Substitutions in a minibinder against a DUF3303 domain-containing protein

A tyrosine on a helix of the DUF3303 domain-containing protein marks the site examined here. A valine and several charged side chains share its helix, and a loop and neighbouring strands complete the surface. The binder is a 91-residue helical miniprotein. All structures and effects on binding are computed, not measured.

Target sequence: MIFVVIGDAKPGATLEQIKANRQAYVEWERRSPYAGKYQTIARYEVVGAAPKKTFWVMQADDPAVIHGLVEFFADVWNIQAYPVVHRGIGEAV

Starting binder sequence: SPEEREERRKILEQAAFVVQRIVNFGFDLEELVEEEPEELDELIELLIDYWVPEEFTPEQREEIRRKAREFVEEMARYGGTPAEVMEAFLQ

The binder meets the site with helix 1, the loop that follows it, and helix 3. Each candidate is compared with the reference, meaning the best design so far. Substitutions are always in the binder, and target residues are identified as such.

(1) The first candidate carries Q20Y, N24L and F25M in helix 1 and Y50E in helix 3. Binder Gln20 and Asn24 hydrogen-bond to the target backbone around Thr40, while binder Phe25 and Tyr50 lie against the target helix. Predicted affinity falls. The model cannot place this binder reliably, possibly because its hold on both strand and helix is disturbed.

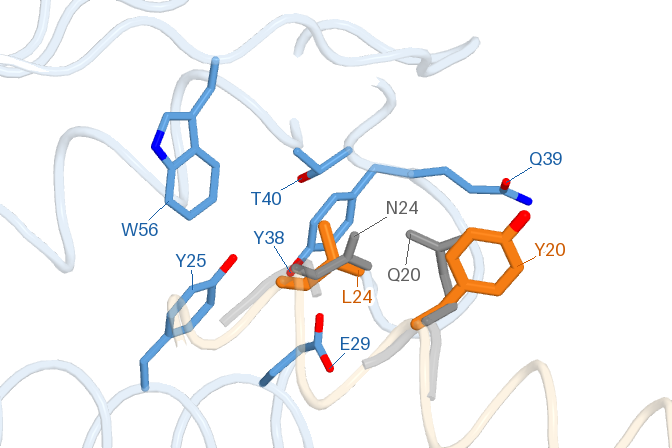
N24L and Q20Y are overlaid on the reference pose near target Tyr38, Gln39 and Thr40, with old side chains gray, new ones orange and target residues blue. Only one of the repeated predictions is pictured each time, with dashes for its possible hydrogen bonds; the text follows the consensus of the predictions, so the two can differ.

(2) F25N, Y50N and W51Y alter three aromatic positions. Binder Phe25 covers target Tyr25, Val26 and Glu29, and binder Tyr50 and Trp51 both rest on target Arg30. The candidate is expected to be a weaker binder. Its placement is uncertain, but small, polar asparagines probably cannot replace the broad packing surface of rings.

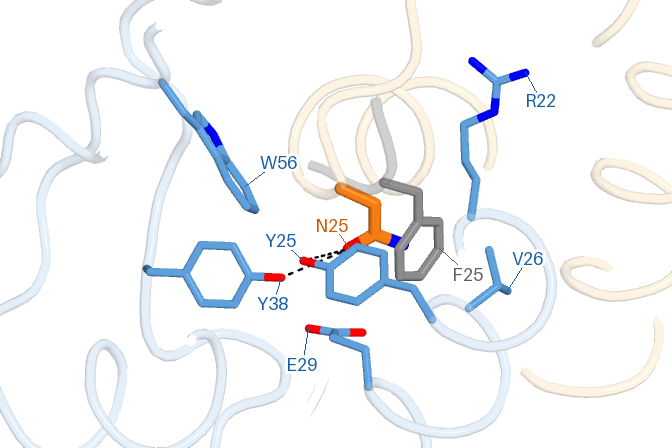
F25N is shown with target Tyr25, Val26 and Glu29.

(3) R21I, N24I and Y50W come next. Binder Arg21 forms a salt bridge with target Glu29, binder Asn24 hydrogen-bonds to target Tyr38 and Thr40, and binder Tyr50 to target Glu27. The set is predicted to destabilize the complex. No dependable pose emerges; isoleucine's inability to make the side-chain hydrogen bonds of binder Asn24 is one possible cause.

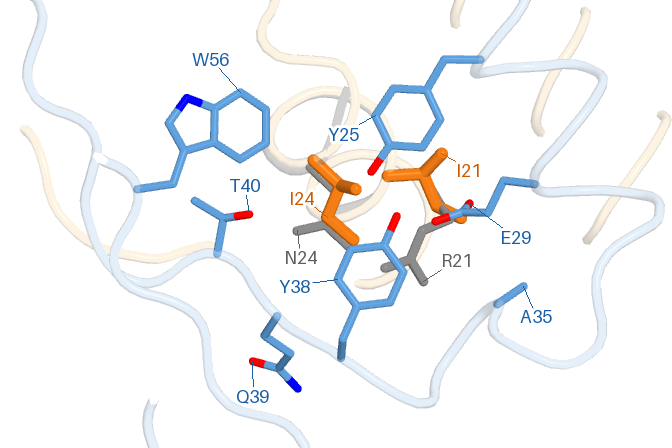
N24I and R21I are overlaid on the reference pose beside target Glu29, Tyr38 and Thr40.

(4) This candidate combines V23A, N24Y, F27E and L46F. Binder Val23 and Leu46 only graze the target, whereas binder Asn24 bonds to the strand and Phe27 lies against target Arg22 and Val26. Predicted affinity drops, and the new contacts are unresolved. Tyrosine may be too bulky for position 24, and glutamate may pack poorly in place of the loop's ring.

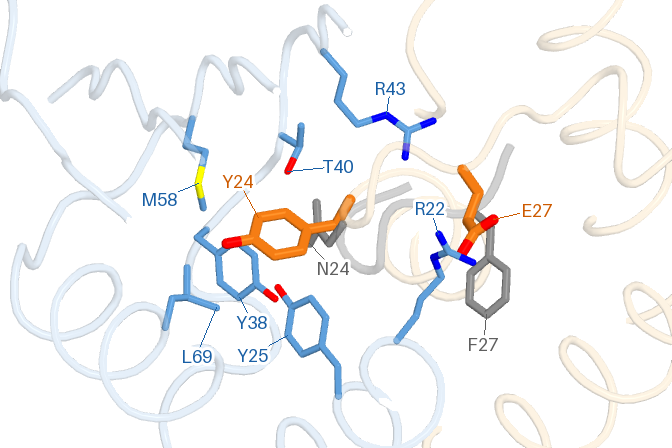
N24Y and F27E appear on the reference pose with target Arg22, Tyr38 and Thr40.

(5) V23D, N24L, F25K and D28Y cluster around the end of helix 1. Binder Val23 and Asp28 brush target Arg43, and binder Asn24 and Phe25 both contact target Tyr25. Weaker binding is expected, with no well-defined arrangement of the chains. Placing a charge where a phenyl ring covers target Tyr25 and Val26 is plausibly costly.

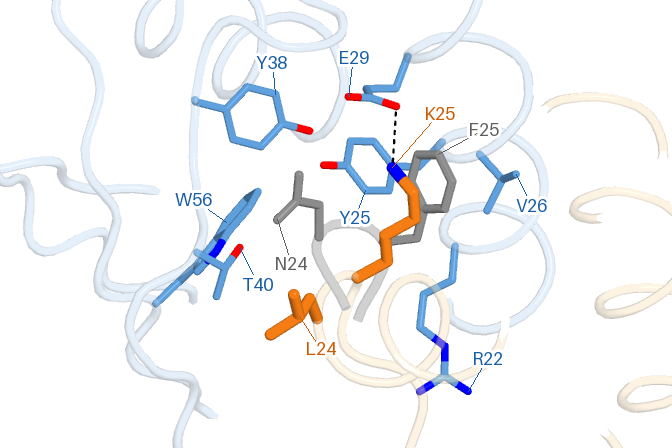
N24L and F25K are shown among target Tyr25, Val26 and Tyr38.

(6) F17R, N24L, Y50I and W51R span both contacting helices. Binder Phe17 and Trp51 meet the target loop at Gly36 and Ala35, respectively; binder Asn24 meets the strand, and Tyr50 meets target Glu27 and Arg30. The complex is predicted to be less stable. Its geometry is unsettled, so lost aromatic packing and lost hydrogen bonds remain equally plausible explanations.

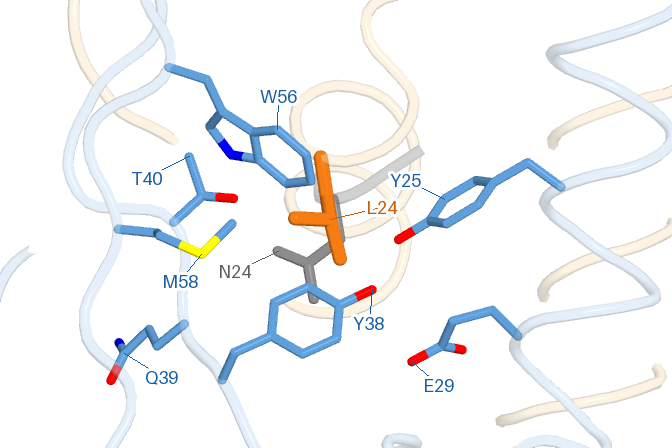
N24L is shown with target Tyr38, Gln39 and Thr40.

(7) In R21N, F25N and G26D, the first two substitutions replace residues that contact target Glu29, and the third replaces a loop glycine whose backbone bonds to target Arg43. Predicted affinity declines, and the binder finds no consistent position. Besides the lost ring, aspartate may resist a backbone turn that glycine adopts easily.

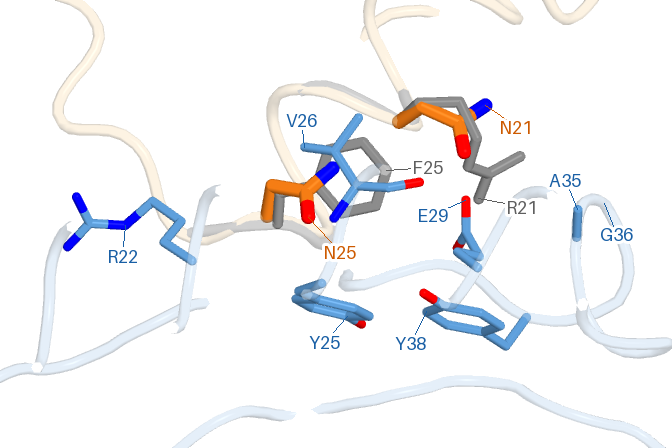
F25N and R21N are laid onto the reference pose near target Tyr25, Val26 and Glu29.

(8) F17H, Q20S, N24L and F27D change residues that pack against target Gly36, Gln39, Tyr38 and Arg22, respectively. This candidate is expected to bind more weakly, leaving the starting design as the reference. No reliable contacts can be read. Every replacement of binder Asn24 so far accompanies a decline, suggesting that its compact amide suits the exposed target backbone, although it is never changed alone.

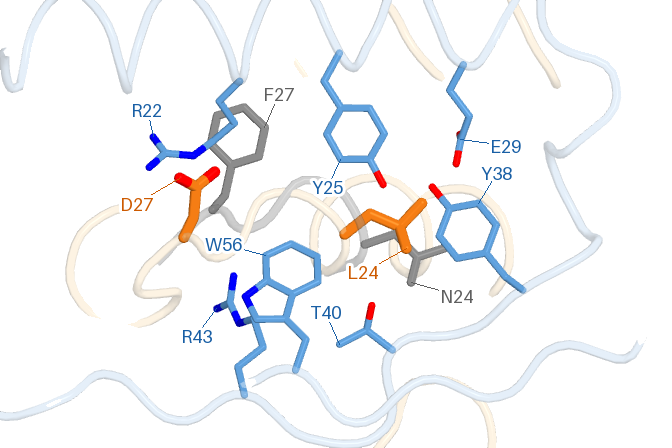
N24L and F27D are overlaid on the reference pose with target Arg22, Tyr38 and Thr40.

(9) F25Y, F27Y, Y50W and W51Y exchange the rings that lie along the target helix from Arg22 to Arg30. Predicted affinity rises sharply, and the candidate becomes the reference. Binder Tyr25 keeps the earlier packing and adds a hydrogen bond to target Glu29. Binder Trp50 gives up the hydrogen bond to target Glu27 but spreads across target Val26, Glu27 and Arg30. Binder Tyr27 rests on target Arg22, and binder Tyr51 retains the contacts with target Arg30 and Ala35. The added hydroxyl at 25 and broader ring at 50 likely help, though their effects cannot be separated.

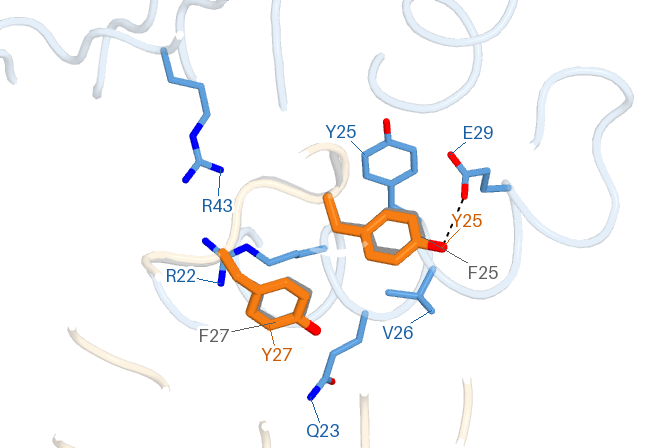
F25Y and F27Y are shown with target Arg22, Tyr25, Val26 and Glu29.

(10) K10R in helix 1, E45D and L46K in helix 3, and T81I in a loop replace residues with no persistent target contact. Together they are predicted to stabilize the complex, and all are carried forward. Binder Lys46 forms a salt bridge with target Glu27, and binder Ile81 packs against target Ile41; the other two stay clear. Backbone hydrogen bonds also shift: binder Gly26 gains one to target Arg22, while binder Gln20 and Asn24 lose those to target Thr40 and Tyr25, respectively. The gain may come from extending the interface at its edges.

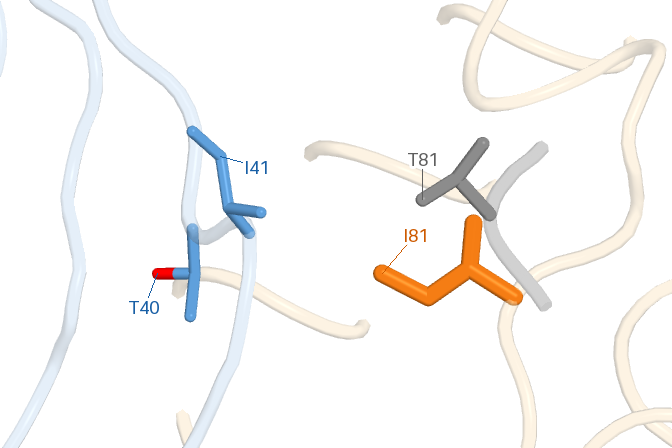
T81I is shown beside target Thr40 and Ile41.

(11) The next substitutions are D49E, W50L, I81T and F89Y. Binder Asp49 makes no lasting contact, Trp50 spans the target helix, Ile81 touches target Ile41, and binder Phe89 in helix 5 meets target Gln39. A much weaker binder is expected. Binder Leu50 reaches only target Arg30, binder Thr81 scarcely meets target Ile41, and binder Glu49 and Tyr89 lack steady partners. Reduced packing, particularly over target Val26 and Glu27, is the likely reason.

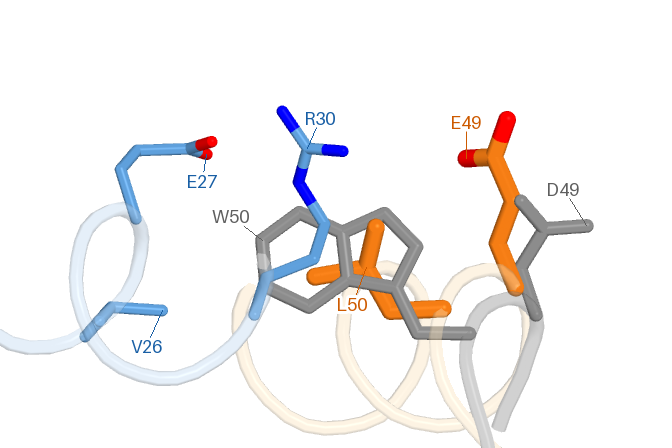
W50L and D49E are shown with target Val26, Glu27 and Arg30.

(12) Y25L, G26D and W50E affect the two binder rings on target Val26 and the glycine bonded to target Arg22. Predicted affinity falls steeply, and the model offers no trustworthy pose. Leucine cannot hydrogen-bond to target Glu29, and a glutamate at position 50 may be repelled by target Glu27.

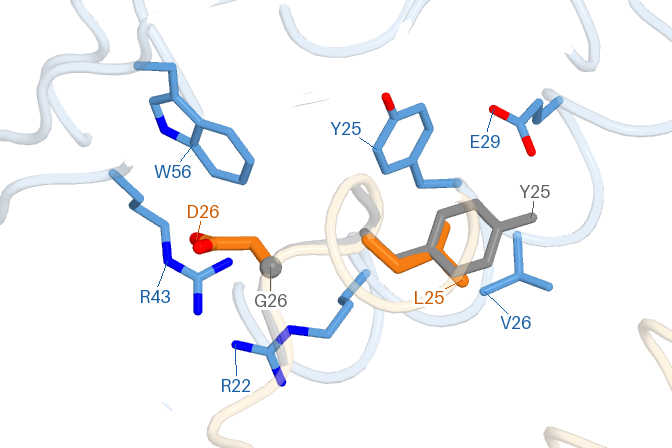
Y25L and G26D appear on the reference pose near target Arg22, Glu29 and Arg43.

(13) R21N, Y27F, K46H and W50N are tested together. Binder Arg21 and Lys46 pair with target Glu29 and Glu27, while binder Tyr27 and Trp50 lie on the target helix. The combination is predicted to destabilize the complex greatly. With the docking uncertain, a reasonable inference is that losing both the indole and the lysine leaves the region around target Glu27 poorly matched.

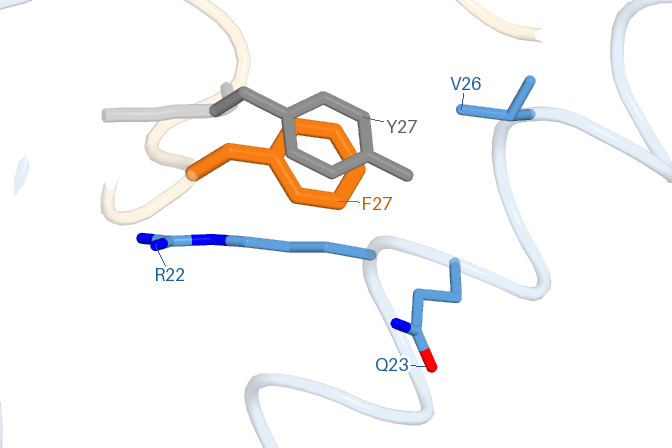
Y27F is shown with target Arg22, Gln23 and Val26.

(14) This candidate introduces Q14G, R21Q, Y25F and W50N. Binder Gln14 has no regular partner, Arg21 and Tyr25 engage target Glu29, and binder Trp50 covers target Val26, Glu27 and Arg30. Binding is expected to be far weaker, and no clear interface is modelled. The missing hydroxyl and indole may both contribute, and glycine could loosen helix 1.

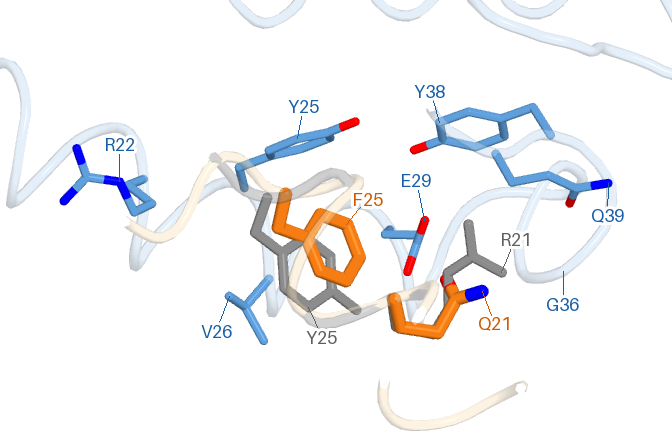
Y25F and R21Q are overlaid on the reference pose beside target Tyr25, Glu29 and Tyr38.

(15) F17L, N24I, Y25R and Y27G run along helix 1 into the loop, where the old residues contact target Gly36, Thr40, Glu29 and Arg22, respectively. Predicted affinity drops by a wide margin. The binder's orientation is undetermined, but any attraction between the new arginine and target Glu29 apparently cannot offset removing the rings and the amide.

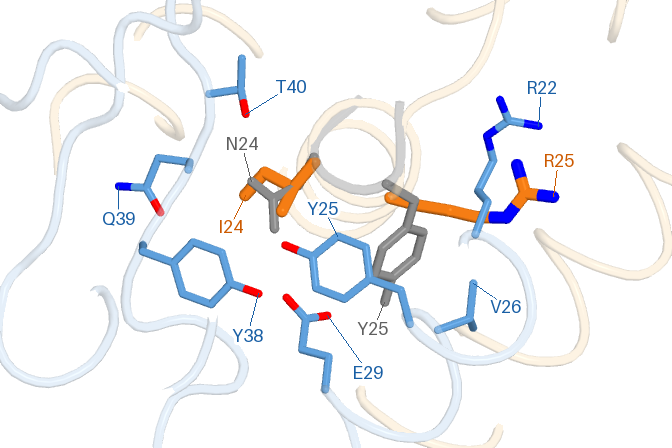
N24I and Y25R are laid onto the reference pose with target Tyr25, Glu29 and Thr40.

(16) R21L in helix 1 accompanies M86K and F89Y in helix 5. Binder Arg21 pairs with target Glu29 and bonds to the backbone of target Tyr38; binder Met86 skims target Ile41, and binder Phe89 rests on target Gln39. The candidate is expected to be a stronger binder and becomes the reference. Binder Leu21 touches the target only lightly, Lys86 makes no steady contact, and Tyr89 keeps the existing packing. Elsewhere, binder Asn24 and Tyr25 gain backbone hydrogen bonds to target Arg43 and Arg22, respectively, and binder Tyr27 reaches target Val26. The salt bridge is dispensable here, perhaps because the binder settles differently; contacts at the substituted positions do not explain the gain.

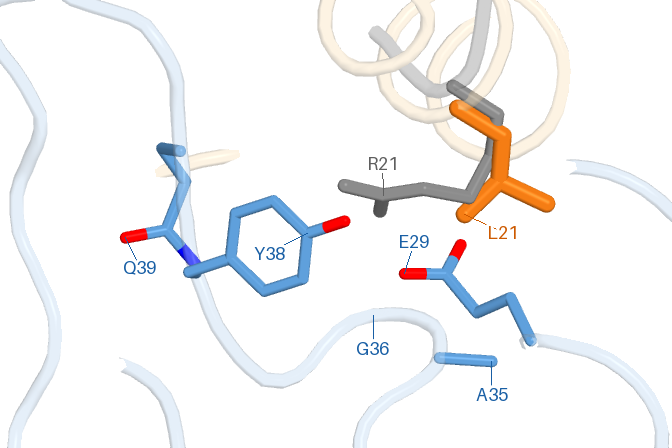
R21L is shown near target Glu29, Ala35 and Gly36.

(17) Q20N, Y25N, Y27F and W50N alter a glutamine that grazes target Gln39 and the rings surrounding target Val26. A large loss of stability is predicted for the complex, which has no dependable geometry. As in candidate 2, asparagines at 25 and 50 probably leave the nonpolar surface of the target helix uncovered.

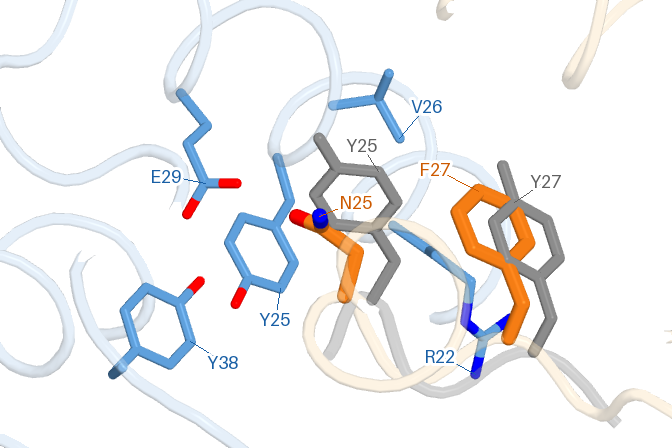
Y25N and Y27F appear on the reference pose with target Arg22, Val26 and Glu29.

(18) Y25F, W50F and Y51W exchange one ring for another at each position. Binder Tyr25 hydrogen-bonds to target Glu29, and binder Trp50 and Tyr51 share target Arg30. Predicted affinity falls markedly, and the binder cannot be placed with confidence. Aromatic character alone seems insufficient, with the hydroxyl at 25 and the larger ring at 50 the likely losses. Binder Phe25 and Trp51 both contact the target in the starting design, however, so context probably matters too.

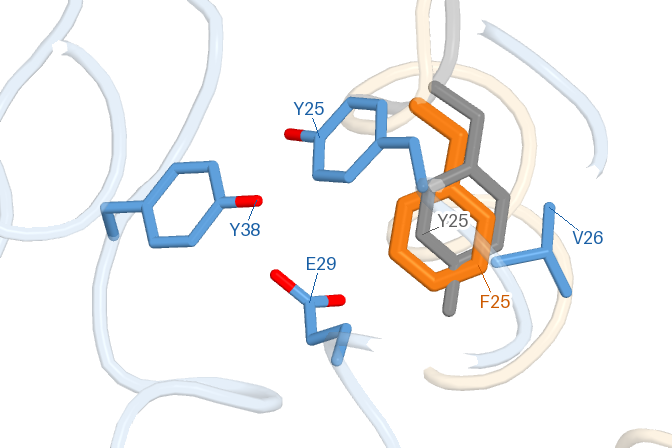
Y25F is overlaid on the reference pose beside target Tyr25, Val26 and Glu29.

Candidate 16 is the best design overall and is expected to be a much stronger binder than the starting design. It carries F25Y, F27Y, Y50W and W51Y from candidate 9; K10R, E45D, L46K and T81I from candidate 10; and its own R21L, M86K and F89Y.

Final binder sequence: SPEEREERRRILEQAAFVVQLIVNYGYDLEELVEEEPEELDELIDKLIDWYVPEEFTPEQREEIRRKAREFVEEMARYGGIPAEVKEAYLQ

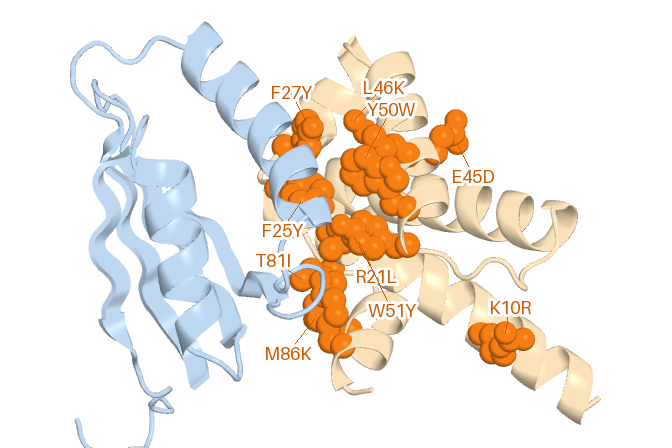
The whole final complex is shown with the target pale blue, the binder pale orange and side chains that differ from the start as orange spheres.

Against this target, the predictions favor aromatic cover along the target helix, with polar groups matched to its charges. In the binder, that means tyrosine at 25 to cover target Tyr25 and Val26 and bond to target Glu29, and tryptophan at 50 to span target Val26, Glu27 and Arg30. Binder Tyr27 and Tyr51 extend this cover toward target Arg22 and Ala35, and binder Lys46 complements target Glu27.

Beside the strand, the favored binder keeps Asn24 for hydrogen bonds to target Tyr38 and Thr40, and Gly26 within a stretch whose backbone engages target Arg22 and Arg43. Binder Phe17, Val23 and Tyr89 add packing against target Gly36, Thr40 and Gln39, respectively, while position 21 need not be charged. Because every candidate carries several substitutions, these individual preferences are inferences. The predictions argue against replacing binder Asn24 with hydrophobic or bulky residues, putting acidic side chains at 26 or 27, and trading the rings at 25 and 50 for small polar, aliphatic or charged groups.